# Side-chain changes in a minibinder against bacterial flavoredoxin

Target, flavoredoxin: MDHGFETVKPERLHENPFQLIGQEWMLVTAGTLGAFNTMTANWGGMGVLWNRPVTFVFVRPQRYTFQFMNRAETFTLSFFERRYREALSFCGSHSGRAVDKMAATGLTPIAVEPDAVTFQQARLVFVCRKLYAQDLEGDAFTVPEVAADIYPSHDYHRLFIGEVLTVLAAKRTTAVT

Starting binder, 63 residues: SKEERLKIIRKAIEDLKAGRISLEEGNKILIKQISKLYKEDPELAEKIGKEVTKLSIEIFKRQ

The binder's second and third helices lie across the target's Thr32–Ala35 segment and its Pro109–Asp115 stretch, also reaching Arg71, Arg97 and the N-terminus. All structures and binding changes described here are computed predictions, with no laboratory measurement behind them. Each step alters the parent, meaning the best design so far, and is compared with it.

## Step 1: Ile34Gly and Glu46Asp

Ile34Gly with Glu46Asp is expected to reduce affinity. In the parent, Ile34 rests on the target's Gly34, and Glu46 forms a salt bridge with the target's Arg71. The variant cannot be placed reliably. Glycine removes packing and weakens helices, while aspartate has a shorter reach, so either could be responsible.

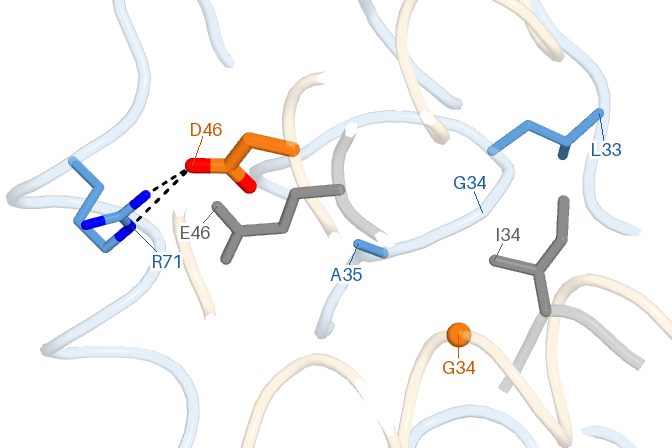
Ile34Gly and Glu46Asp near target Leu33, Gly34, Ala35 and Arg71, with old side chains gray, new ones orange and target residues blue. Only one of the repeated predictions is pictured each time, with dashes for its possible hydrogen bonds; the discussion ignores those that don't recur across predictions.

## Step 2: Pro42Trp

Pro42Trp comes out behind in the prediction. Pro42, in the third helix, has no consistent contact with the target, and the tryptophan variant yields no trustworthy binding mode. The large ring may not fit among this parent's side chains, but the contacts leave the cause open.

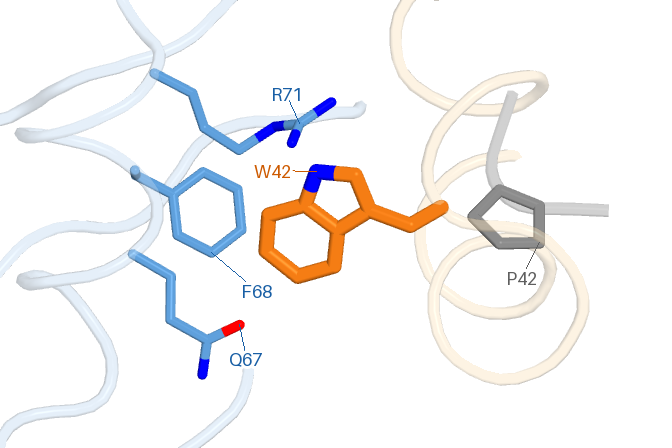
Pro42Trp beside target Gln67, Phe68 and Arg71.

## Step 3: Ser35Asn and Thr53Leu

Predicted affinity falls with Ser35Asn and Thr53Leu. The parent's Ser35 touches the target's Val99, while Thr53 lies against Asp115 and hydrogen-bonds to the Leu33 backbone. Leucine lacks threonine's hydroxyl, a plausible cost, although the variant's placement is uncertain and Asn35 may contribute.

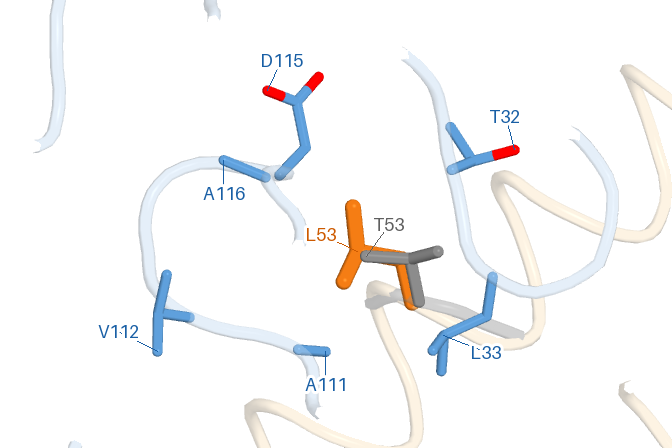
Thr53Leu, overlaid on the parent's pose, near target Thr32, Leu33, Ala111 and Asp115.

## Step 4: Tyr38Leu

Tyr38Leu leaves predicted affinity about level, and the parent stays. Tyr38, in the second helix, contacts the target's Ala35 and hydrogen-bonds to Arg71. Leucine keeps Ala35 and adds Phe68 but gives up the hydrogen bond, while binder Lys50 loses contact with target Thr32. Nonpolar packing seems to offset these losses.

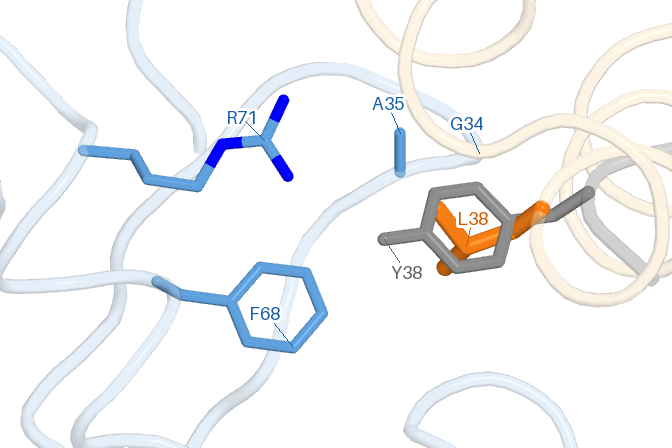
Tyr38Leu among target Ala35, Phe68 and Arg71.

## Step 5: Tyr38Asn and Gly49Ser

The pair Tyr38Asn and Gly49Ser falls behind in the prediction, with no dependable pose. Asparagine offers little nonpolar surface to the target's Ala35. Gly49 only grazes the target's Thr32 and Leu33, and a side chain there might crowd that loop. The two effects cannot be separated.

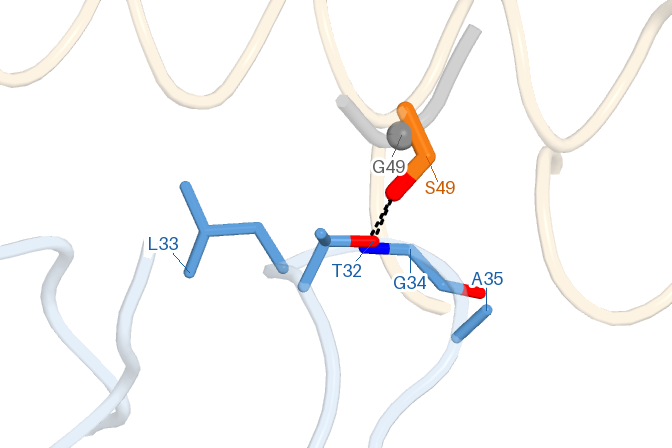
Gly49Ser next to target Thr32, Leu33, Gly34 and Ala35.

## Step 6: Asn27Arg and Glu46Asp

Combining Asn27Arg with Glu46Asp is expected to weaken binding. Asn27 originally just brushes the target's Leu33, and the variant's position is unresolved. Glu46Asp has now appeared in two unfavorable pairs, suggesting that the bridge to target Arg71 needs glutamate's length, though neither pair isolates it.

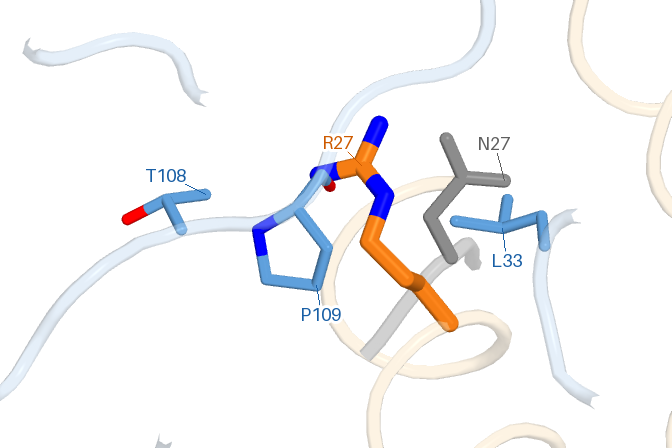
Asn27Arg near target Leu33, Thr108 and Pro109.

## Step 7: Phe60Gln

Phe60Gln comes out far ahead in the prediction and becomes the parent. Phe60, late in the third helix, lies against the target's Met1, Asp2 and His3. Glutamine retains His3 and adds a hydrogen bond to the Ala111 backbone, although binder Lys50 leaves target Thr32. An amide probably suits this spot because it can pair with backbone groups that a phenyl ring cannot satisfy.

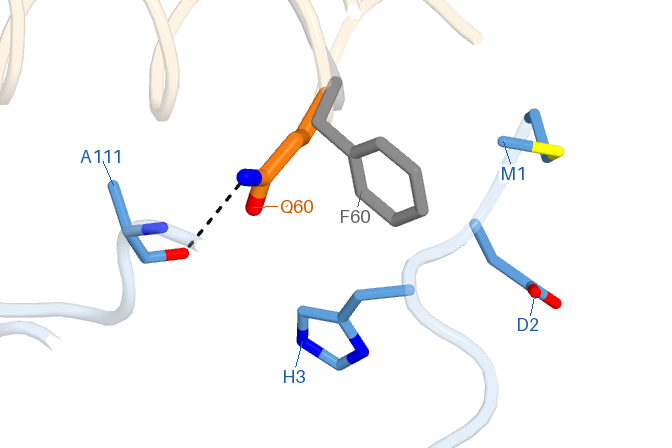
Phe60Gln with target Met1, Asp2, His3 and Ala111.

## Step 8: Ile31Gly and Tyr38Phe

A large drop in affinity is predicted for Ile31Gly with Tyr38Phe. Ile31 covers the target's Leu33, Gly34 and Pro109, whereas glycine only skims Gly34 and Val99. Phe38 keeps tyrosine's contacts with Ala35 and Phe68 and reaches Arg97, but drops the Arg71 hydrogen bond. Since leucine gave up that bond harmlessly in step 4, the missing isoleucine is the likelier cause.

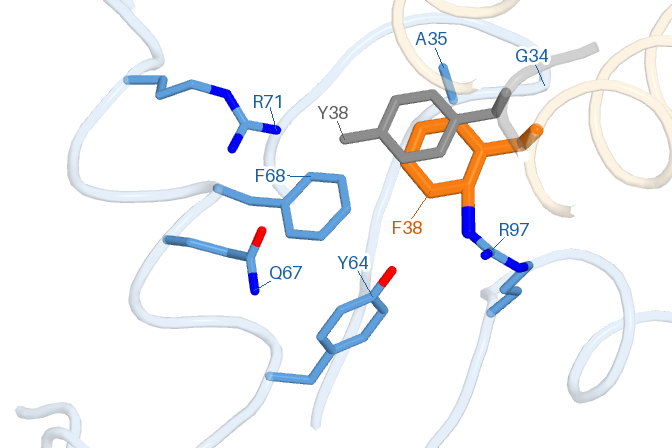
Tyr38Phe among target Ala35, Phe68, Arg71 and Arg97.

## Step 9: Tyr38Glu and Lys61Phe

Tyr38Glu plus Lys61Phe lands far behind in the prediction, without a credible binding mode. Glutamate brings charge to a position that packs against the target's Ala35 and Phe68. Phenylalanine cannot reproduce the salt bridge from Lys61 to the target's Glu113. Both mismatches could matter.

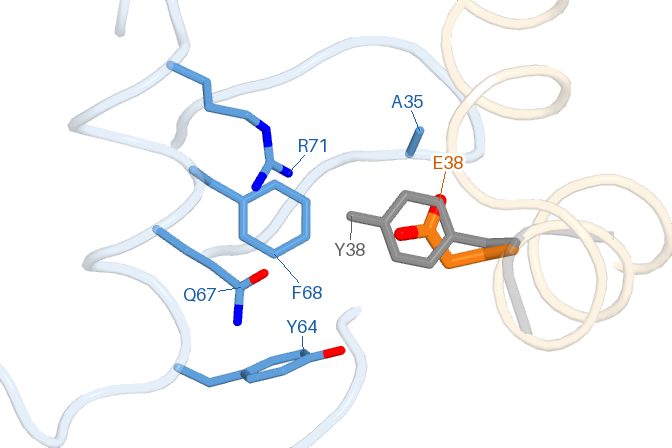
Tyr38Glu, overlaid on the parent's pose, near target Ala35, Phe68 and Arg71.

## Step 10: Ile34Leu and Glu46Lys

Ile34Leu and Glu46Lys together are expected to reduce affinity sharply. No reliable complex emerges. Leucine reshapes the side chain that meets the target's Gly34, and lysine puts a positive charge where glutamate paired with Arg71. Repulsion is the more obvious explanation, though it is not tested alone.

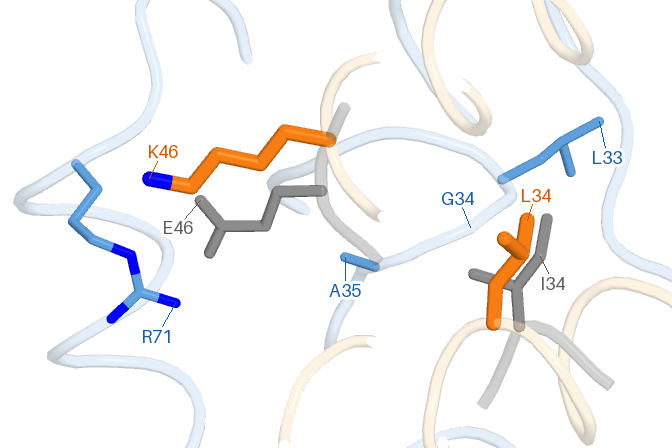
Ile34Leu and Glu46Lys near target Gly34, Ala35 and Arg71.

## Step 11: Lys39Gln

With Lys39Gln, predicted affinity is essentially unchanged, so the parent is retained. Lys39 sits against the target's Arg97, bringing two positive charges close. Glutamine keeps the contact without the charge, which suggests that this repulsion costs little.

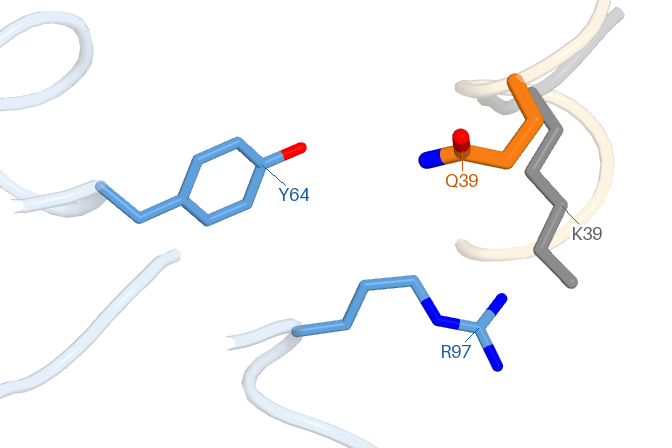
Lys39Gln beside target Tyr64 and Arg97.

## Step 12: Tyr38Leu and Pro42Trp

Tyr38Leu with Pro42Trp is expected to enhance affinity, and both are carried forward. Leu38 holds the target's Ala35 and Phe68 while releasing the Arg71 hydrogen bond. Where proline made no lasting contact, Trp42 lies against the target's Tyr64, Gln67, Phe68 and Arg71. Binder Lys50 also gains a hydrogen bond to target Thr32, involving the backbone.

Neither change helped alone in the starting design. The smaller leucine may make room for tryptophan on this partly aromatic patch, although Gln60 is also present now and could influence the result.

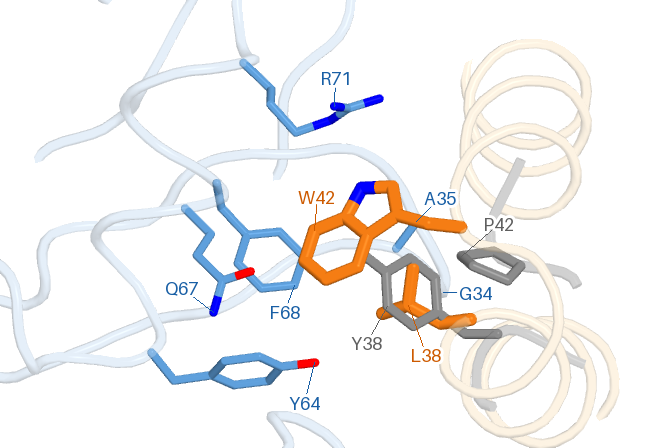
Tyr38Leu and Pro42Trp against target Ala35, Tyr64, Gln67, Phe68 and Arg71.

## Step 13: Val52Ala and Lys54Arg

The prediction puts Val52Ala with Lys54Arg ahead, making this variant the parent. Alanine gives up most of valine's contact with the target's Leu33. Lys54 had no regular partner, but arginine forms a salt bridge with the target's Asp115, and binder Thr53 gains contact with Ala111. Arginine's broad charged group plausibly drives the gain, but alanine may share the credit.

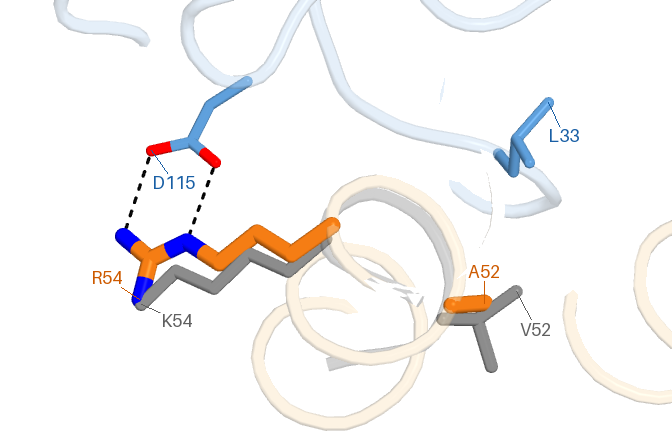
Val52Ala and Lys54Arg with target Leu33 and Asp115.

## Step 14: Ile31Gln and Gln63Trp

Lower affinity is expected from Ile31Gln with Gln63Trp. Gln31 keeps the target's Pro109, adds Phe36 and hydrogen-bonds to the Gly34 backbone, but loses isoleucine's packing on Leu33. The binder's last residue touches target Met1 both before and after. The new hydrogen bond may not repay the lost nonpolar contact, though a cost from Trp63 remains possible.

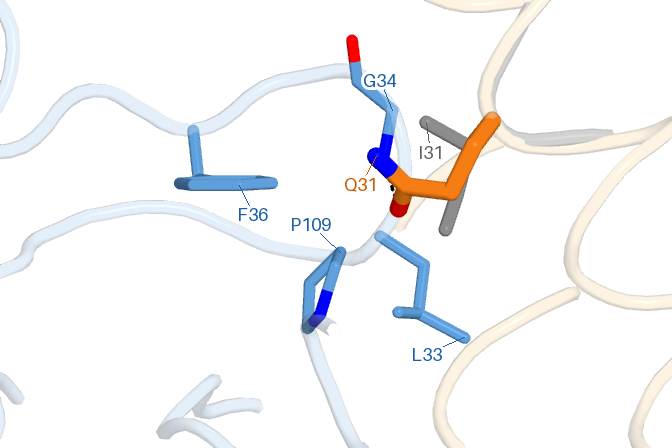
Ile31Gln among target Leu33, Gly34, Phe36 and Pro109.

## Step 15: Ala45Met and Lys50Asn

Ala45Met and Lys50Asn leave the design far behind in the prediction, with its placement in doubt. Ala45 lies at the edge of contact with the target's Ala35, where methionine might be too bulky. Lys50 hydrogen-bonds with target Thr32 and rests on Asp115, which the shorter, neutral asparagine may complement less well.

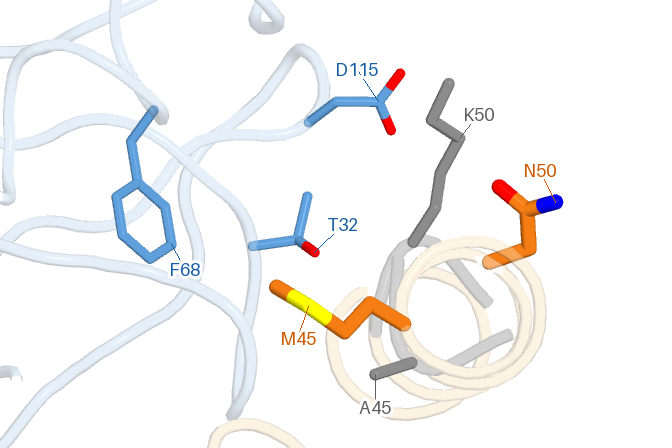
Ala45Met and Lys50Asn, overlaid on the parent's pose, near target Thr32, Phe68 and Asp115.

## Step 16: Ile57Lys

Ile57Lys is expected to reduce affinity greatly. Lysine touches the same target residues as isoleucine, Ala111, Val112 and Glu113, yet binder Gln60 loses its hydrogen bond to Ala111, and Lys39 approaches the like-charged target Arg97. Despite the nearby glutamate, this surface seems to prefer a branched nonpolar side chain.

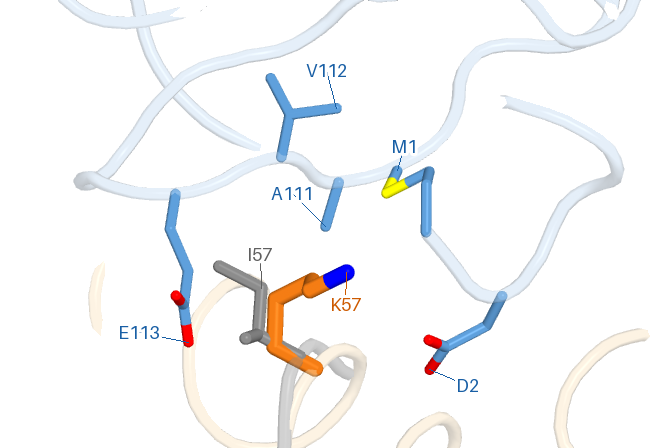
Ile57Lys against target Ala111, Val112 and Glu113.

## The final design

The best design is that of step 13, carrying Tyr38Leu, Pro42Trp, Val52Ala, Lys54Arg and Phe60Gln. It comes out far ahead of the start in the prediction, with a confidently modelled interface.

Final binder: SKEERLKIIRKAIEDLKAGRISLEEGNKILIKQISKLLKEDWELAEKIGKEATRLSIEIQKRQ

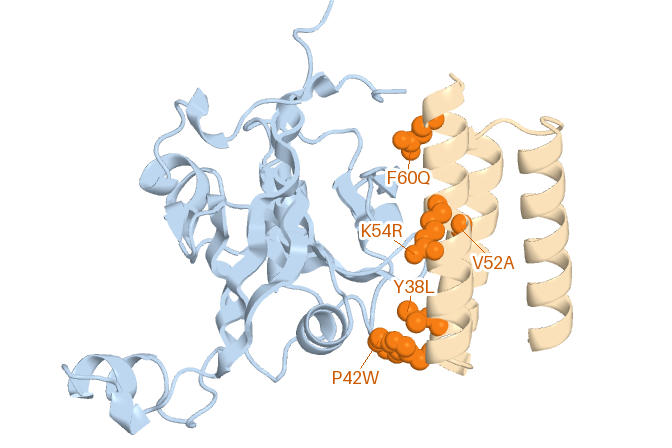
The final complex, with the target pale blue, the binder pale orange and side chains that differ from the start as orange spheres.

## What this target wants from a binder

The predictions favor nonpolar side chains at binder positions 31, 34 and 57: isoleucines covering the target's Leu33, Gly34, Pro109 and Ala111–Glu113. They favor Trp42 on the patch around target Phe68 when it is accompanied by Leu38.

Polar contacts complete the modelled interface. Gln60 bonds to the target's Ala111 backbone and N-terminal residues, Thr53 to the Leu33 backbone, and Lys50 to Thr32. Glu46, Arg54 and Lys61 pair with target Arg71, Asp115 and Glu113, respectively. Position 39 accepts lysine or glutamine.

The clearest choices to avoid are phenylalanine at 60 and lysine at 57, both tested singly. Paired changes argue more tentatively against glycine at 31 or 34, glutamine at 31, asparagine or glutamate at 38, added bulk at 45 or 49, and shortening or reversing the charge of Glu46.